A tryptophan on one helix of Factor VIII intron 22 protein offers its broad indole ring to any partner that approaches. Elsewhere on the same face of this target lie histidines, a greasy patch of isoleucine and methionine, and several charged side chains. A 66-residue helical minibinder is modelled against this surface.

The target sequence: MEFNSDKCEEMNKPGEASVHFQRAAELQSQVPIECLLSLGKVATCKIITRDYDGALAVFTEMQLLAQEKGLQVQGTCTPVGAFMDVIARCEVSRVLLLMLLQPPPQKLLPEHAQTLEKYDWESFDSHSQVNYLPENVFLLLQSVVMACQEKDLESLKVLQVELWPLLTPEQNHLLHLVLQEVLAPSGRGV

The starting binder: SAAEQQERFYSLRDEIAEEYLPDLDYNEQYRSPEGLIIWDMVHELLIERGLSPEEVKEAVLEKLYQ

Here is the predicted structure of the unmutated complex.
Amino acid sequence: MEFNSDKCEEMNKPGEASVHFQRAAELQSQVPIECLLSLGKVATCKIITRDYDGALAVFTEMQLLAQEKGLQVQGTCTPVGAFMDVIARCEVSRVLLLMLLQPPPQKLLPEHAQTLEKYDWESFDSHSQVNYLPENVFLLLQSVVMACQEKDLESLKVLQVELWPLLTPEQNHLLHLVLQEVLAPSGRGV
Amino acid sequence: SAAEQQERFYSLRDEIAEEYLPDLDYNEQYRSPEGLIIWDMVHELLIERGLSPEEVKEAVLEKLYQ
């Protein structure tokens, strides 16, 4: 059996790996895609260590950086698809982390409130604000947000099945944590 | 189907986690670093590479006990 050695190192020593990847991202400021890849590994390490607020902050920083750099290459021969993939990853992961964290209104930062407004079932033309997501992914995420608000575990189970082939393993893990929190709230900072 | 694949995944993941982390409740089994190792390895070996459940369980437990 062969395993990804980089993945194993992250899983074994996530605190040390997080510091390493954060330092790497700082040194890679002139190569935006490599900087984003390093930040993505920081976010993964924070999920492993249950620092969900930290992971949310890293994905928020990543999404802003990818949006800024994606605009800078628009209209050139440079493909923008990698930045759109990063933006999509960050958006989905942030929504799932927000559902896991369930911040009270006084702790909900404006940028997170703005993100969640896109998934409000009463909003019109909401998908146009997240054109980097396929429509089926957007609608399923909107349904997840609504089911979490209603504590509707049975709907969440159905949504988990439908999202299974559409999400990354990390995102499916986050979604499973969301379901478990609805079923049996832990209170351990989620 | 995706539903069948997901059921196979959780069935095996839950079996391994219960064997390696029997003192943790179900929620903690998923949130622990070891639980995430189990999650990622089962996904890679069972779903992406298509190994048998017996091969996956052996490989995951070998990794966890090293």

All the structures and binding outcomes here come from computation, and none has been measured. Each mutant makes one or more swaps in the best binder so far, the incumbent, and is compared with it.

## Aspartate at 9

Q: The binder's first helix rests a phenylalanine against that tryptophan, the target's Trp164. What comes of swapping phenylalanine 9 to aspartate?

A: The swap is predicted to be severely damaging, and no reliable bound arrangement emerges. A small, charged group is probably a poor partner for the indole.

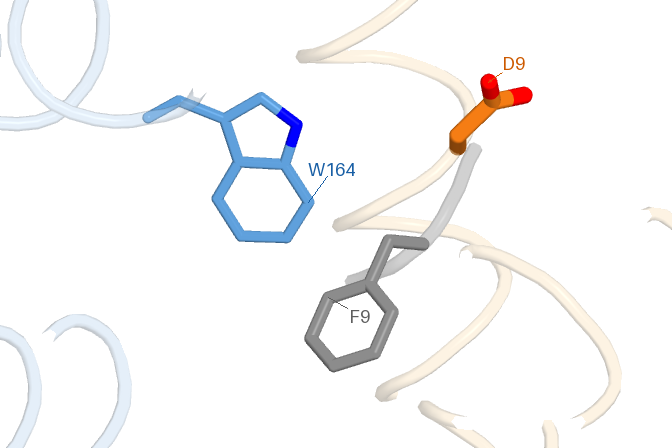
Phenylalanine 9 (gray) to aspartate (orange), overlaid on the incumbent's pose beside the target's Trp164 (blue). Throughout, dashed lines are the polar contacts of just the one model drawn; the discussion ignores those that don't recur across predictions.

## Tyrosine at 36

Q: From the binder's third helix, Leu36 contacts the target's Met11, Ile48 and His173. How does leucine 36 to tyrosine fare?

A: It is expected to enhance affinity greatly, and this mutant becomes the incumbent. Tyrosine keeps those partners, adds the target's Thr44 and Ile47, and hydrogen bonds to its Glu170. The larger ring seems to cover more of the greasy patch while delivering a hydroxyl to the nearby acid.

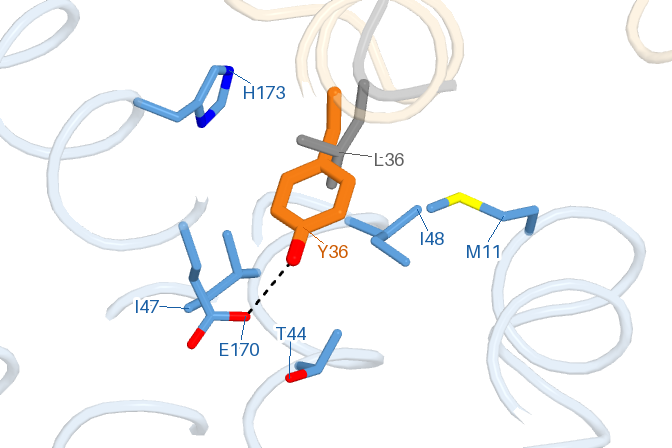
Leucine 36 to tyrosine, among the target's Met11, Thr44, Ile47, Ile48, Glu170 and His173.

## Arginine at 27, glutamate at 37

Q: Asn27, on the binder's second helix, only grazes the target's Gln180 and Ala184, while Ile37, on the third, leans on target Met11. What about asparagine 27 to arginine with isoleucine 37 to glutamate?

A: The pair is predicted to be advantageous, and both swaps join Tyr36 in the new incumbent. Arg27 forms a salt bridge with the target's Glu181 and a hydrogen bond to its Ala184 backbone, while Glu37 still touches Met11. Arginine's reach is a plausible explanation, though this mutant cannot separate the swaps.

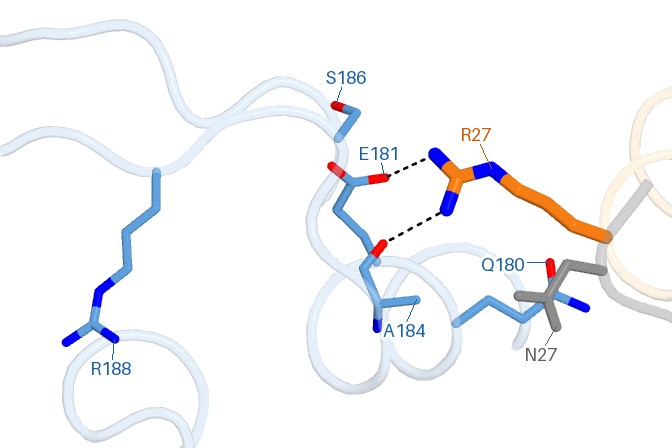
Asparagine 27 to arginine, near the target's Gln180, Glu181 and Ala184.

## Glutamate at 5

Q: In the binder's first helix, Gln5 hydrogen bonds to the target's Trp164. Does glutamine 5 to glutamate make a difference?

A: The swap is predicted to be tolerated, with no real gain, so the incumbent stays. The hydrogen bond survives, presumably because either side chain can offer an oxygen to the indole NH.

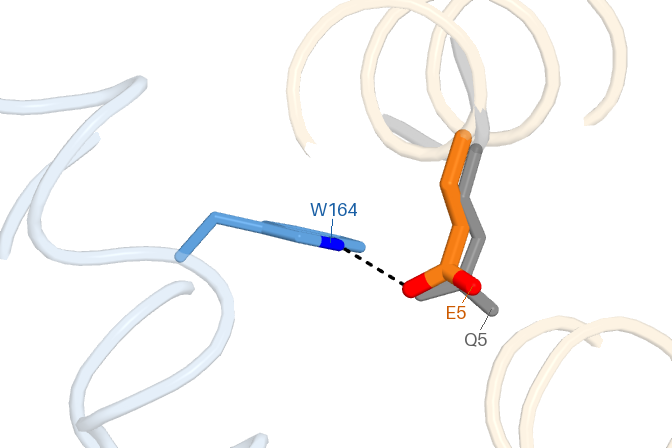
Glutamine 5 to glutamate, beside the target's Trp164.

## Arginine at 30

Q: Tyr30, in the binder's second helix, lies against the target's His176 and Gln180, and its backbone hydrogen bonds to His173. What does tyrosine 30 to arginine do?

A: This mutant is far inferior by the score. Arginine touches and hydrogen bonds to His176, but loses the Gln180 contact and the backbone bond. Elsewhere, binder Pro33 leaves target Ile48 and binder His43 leaves target Trp164, suggesting that the long, charged side chain disturbs how the binder sits.

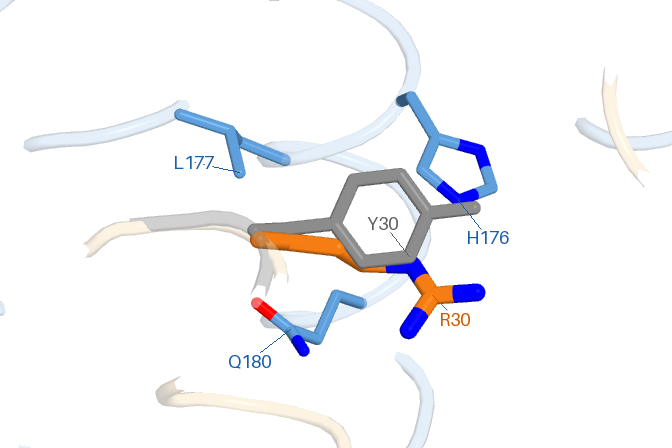
Tyrosine 30 to arginine, with the target's His176, Leu177 and Gln180.

## Glutamate at 9

Q: The incumbent still sets Phe9 against the target's Trp164. How about phenylalanine 9 to glutamate, a longer acid than aspartate?

A: Affinity is expected to fall sharply. Glutamate touches Trp164 and hydrogen bonds to it, but the binder's Gln5 loses its own bond to that ring, and binder Gln6 loses its bond to the target's Gln160 backbone. A new polar contact apparently cannot replace a nonpolar ring.

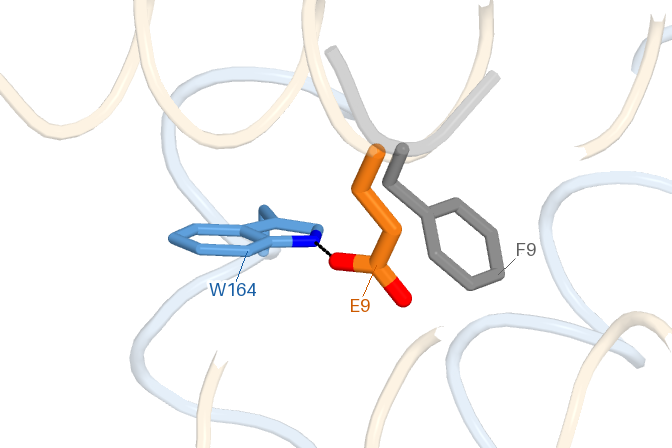
Phenylalanine 9 to glutamate, next to the target's Trp164.

## Tyrosine at 9

Q: Swapping phenylalanine 9 to tyrosine adds a hydroxyl to the ring that meets the target's Trp164. What follows?

A: It is expected to hurt badly. The ring still meets Trp164, but binder Tyr10 loses its hydrogen bond to target His176, and binder Tyr30 loses its backbone bond to target His173, although other contacts form with both histidines. Accommodating the hydroxyl may shift the interface.

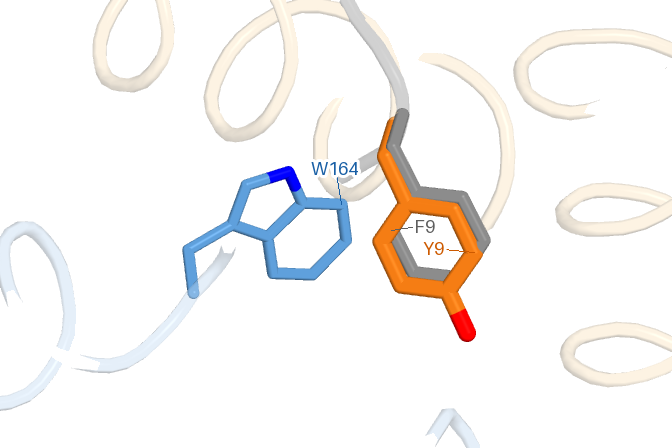
Phenylalanine 9 to tyrosine, with the target's Trp164.

## Threonine at 30

Q: The binder's Tyr30 contacts the target's His176 and Gln180, with its backbone bonded to His173. What happens on swapping tyrosine 30 to threonine?

A: Predicted affinity is about the same, and the incumbent keeps its tyrosine. Threonine preserves the backbone bond, touches the target's Leu177 and hydrogen bonds to Gln180. Since arginine loses that backbone bond, main-chain placement may matter more here than the ring.

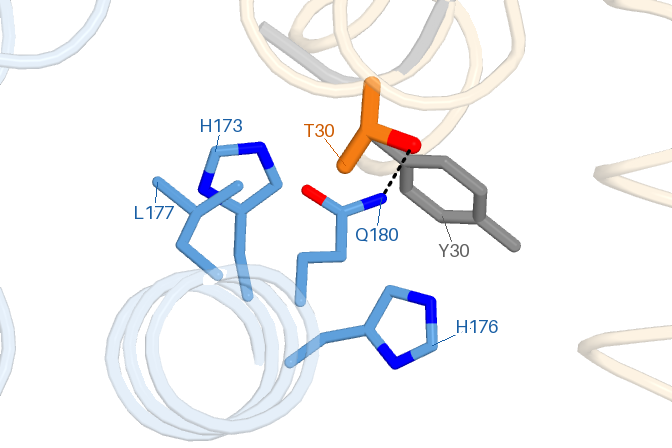
Tyrosine 30 to threonine, among the target's His173, His176, Leu177 and Gln180.

## Threonine at 40, aspartate at 48

Q: On the binder's third helix, Asp40 forms a salt bridge with the target's Lys7 and touches its Met11, while Glu48 just brushes target Pro169. How do aspartate 40 to threonine and glutamate 48 to aspartate fare together?

A: They are expected to reduce affinity. Thr40 contacts Pro169 in place of Lys7 and Met11, and Asp48 stays at the fringe. The missing salt bridge is the likeliest cause, but neither swap is tested alone.

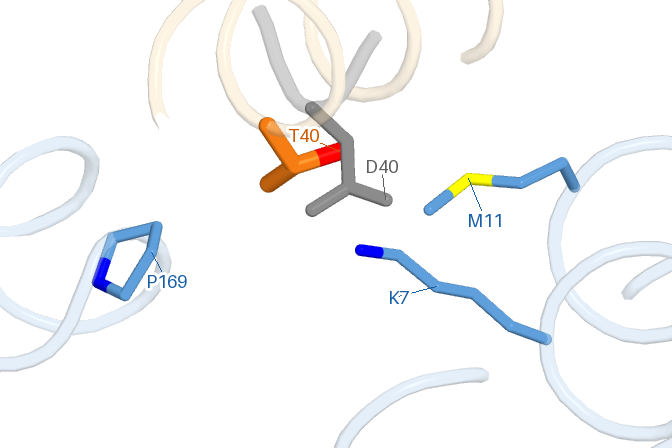
Aspartate 40 to threonine, with the target's Lys7, Met11 and Pro169.

## Aspartate at 60, phenylalanine at 63

Q: The binder's fourth helix meets the target's Phe3 through Lys63 and, faintly, Val60. What about valine 60 to aspartate plus lysine 63 to phenylalanine?

A: The combination is predicted to be highly damaging, and the binder cannot be placed with confidence. That leaves no contacts to explain the result. Putting a charge where valine sits could upset the binder's own packing, but this is a guess.

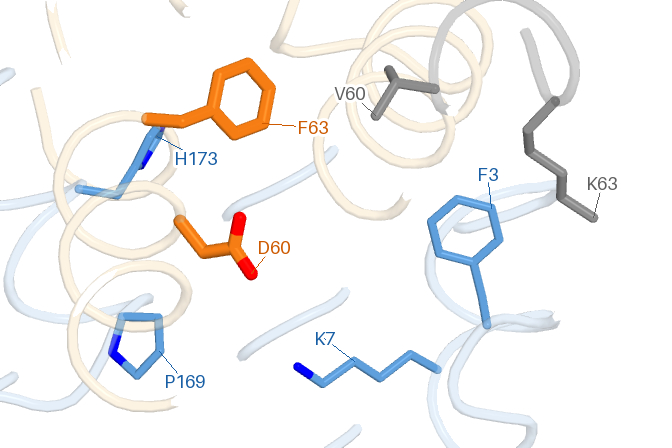
Valine 60 to aspartate and lysine 63 to phenylalanine, overlaid on the incumbent's pose with the target's Phe3, Lys7, Pro169 and His173.

## Valine at 43

Q: His43, in the binder's third helix, nestles against the target's Trp164 and Pro169. What is the effect of histidine 43 to valine?

A: The mutant is much inferior by the score, with no convincing placement on the target. Short, branched valine probably cannot span those target rings as the flat imidazole does.

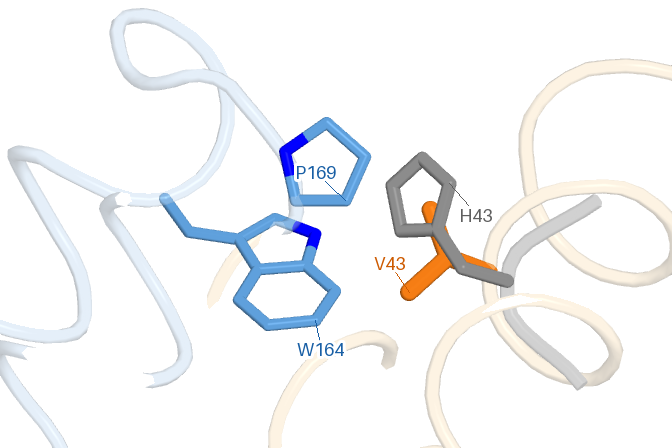
Histidine 43 to valine, beside the target's Trp164 and Pro169.

## Phenylalanine at 10, methionine at 36

Q: Tyr10, on the binder's first helix, touches and hydrogen bonds to the target's Gln160 and His176. Binder Tyr36 covers the greasy patch and bonds to target Glu170. What if we swap tyrosine 10 to phenylalanine and tyrosine 36 to methionine?

A: Together they are expected to hurt. Phe10 keeps its neighbours but loses the hydrogen bonds. Met36 holds the target's Ile47, Ile48 and His173 but gives up Met11 and Glu170, and binder Asp40 loses its bridge to target Lys7. Either swap could be responsible.

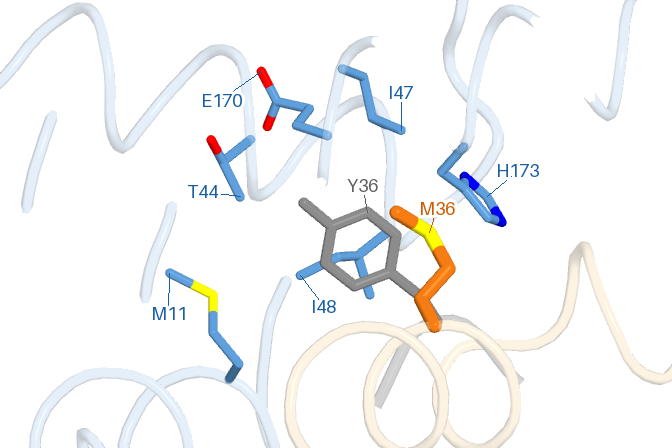
Tyrosine 36 to methionine, among the target's Met11, Ile47, Ile48, Glu170 and His173.

## Phenylalanine at 10, glutamine at 49

Q: Binder Tyr10 bonds to the target's Gln160 and His176, and Arg49, on the binder's third helix, bonds to the backbone of target Glu2. How does tyrosine 10 to phenylalanine do alongside arginine 49 to glutamine?

A: This pair is predicted to be tolerated, leaving the incumbent in place. Phe10 again packs without hydrogen bonding, and Gln49 makes no lasting contact with the target. The lost bonds appear dispensable, which points to methionine as the previous mutant's problem.

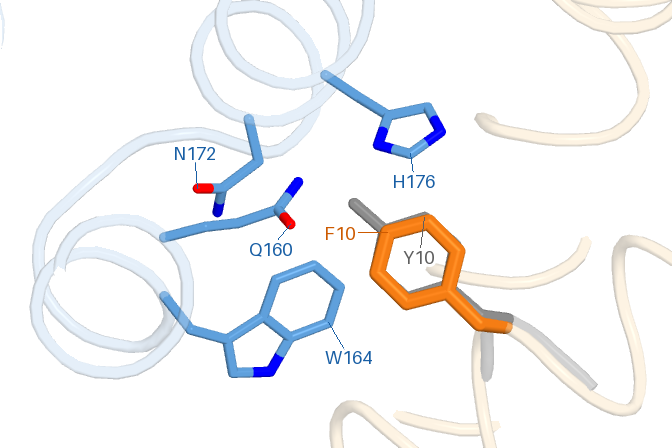
Tyrosine 10 to phenylalanine, with the target's Gln160, Trp164, Asn172 and His176.

## Glutamine at 36

Q: The binder's Tyr36 lies against the target's Met11, Ile47, Ile48 and His173 and bonds to Glu170. What does tyrosine 36 to glutamine bring?

A: A large drop in affinity is predicted. Glutamine hydrogen bonds to the backbone of Ile47 and Ile48 and still touches Ile48 and His173, but misses Met11 and Glu170. Its polar amide seems a poor substitute for a broad ring on this largely hydrophobic patch.

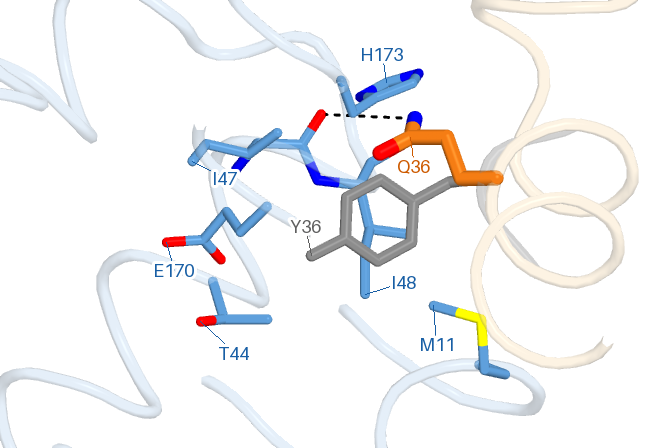
Tyrosine 36 to glutamine, with the target's Met11, Ile47, Ile48, Glu170 and His173.

## Leucine at 31

Q: From the binder's second helix, Arg31 runs along the target's Arg50 and Leu177 and forms a salt bridge with its Glu181. How does arginine 31 to leucine turn out?

A: It is predicted to be very damaging. Leucine keeps Arg50 and Leu177 and adds the target's Tyr52, but cannot pair with Glu181. The charge pair likely outweighs the extra packing.

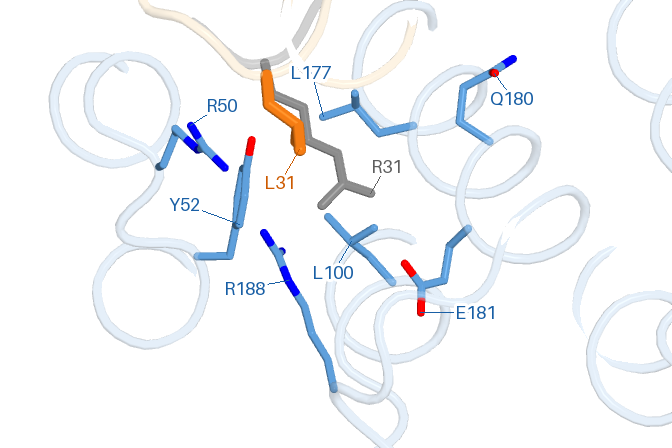
Arginine 31 to leucine, near the target's Arg50, Tyr52, Leu177 and Glu181.

## Asparagine at 27, methionine at 36

Q: Binder Arg27 engages the target's Glu181 and Ala184, while binder Tyr36 spans the greasy patch and target Glu170. What comes of arginine 27 to asparagine with tyrosine 36 to methionine?

A: By the score, this mutant is far inferior. Asn27 finds no stable partner, and Met36 retains only the target's Ile48 and His173. The drop exceeds that of the other Met36 mutant, suggesting that Arg27 contributes, although the mutants also differ at position 10.

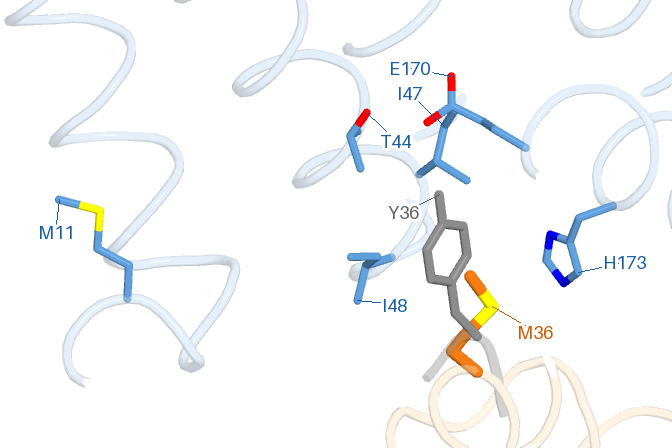
Tyrosine 36 to methionine, beside the target's Met11, Thr44, Ile47, Ile48, Glu170 and His173.

## What this target wants

The best design carries leucine 36 to tyrosine, asparagine 27 to arginine and isoleucine 37 to glutamate. It is far superior to the start by the score, and its interface is predicted with confidence.

Its sequence: SAAEQQERFYSLRDEIAEEYLPDLDYREQYRSPEGYEIWDMVHELLIERGLSPEEVKEAVLEKLYQ

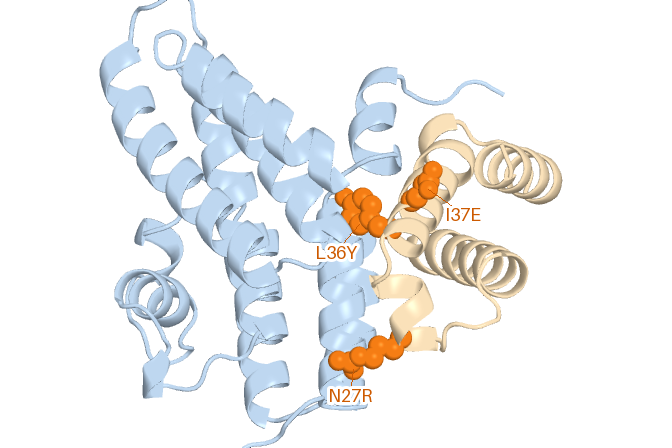
The whole final complex, with the target pale blue, the binder pale orange and the side chains that differ from the start as orange spheres.

Around the target's Trp164, the predictions favor flat rings on the binder: phenylalanine at 9 and histidine at 43. At binder position 36 they favor tyrosine, which covers the target's Met11, Ile47 and Ile48 while reaching Glu170. They also favor complementary charges, with arginine at 31, and probably at 27, facing target Glu181, and probably aspartate at 40 facing target Lys7.

The binder appears to have more freedom at 5, 10 and 49, and position 30 accepts tyrosine or threonine, both of which keep the backbone bond to target His173. The predictions argue against an acid or even an added hydroxyl at 9, arginine at 30, leucine at 31, valine at 43, smaller side chains at 36, and aspartate at 60 combined with phenylalanine at 63.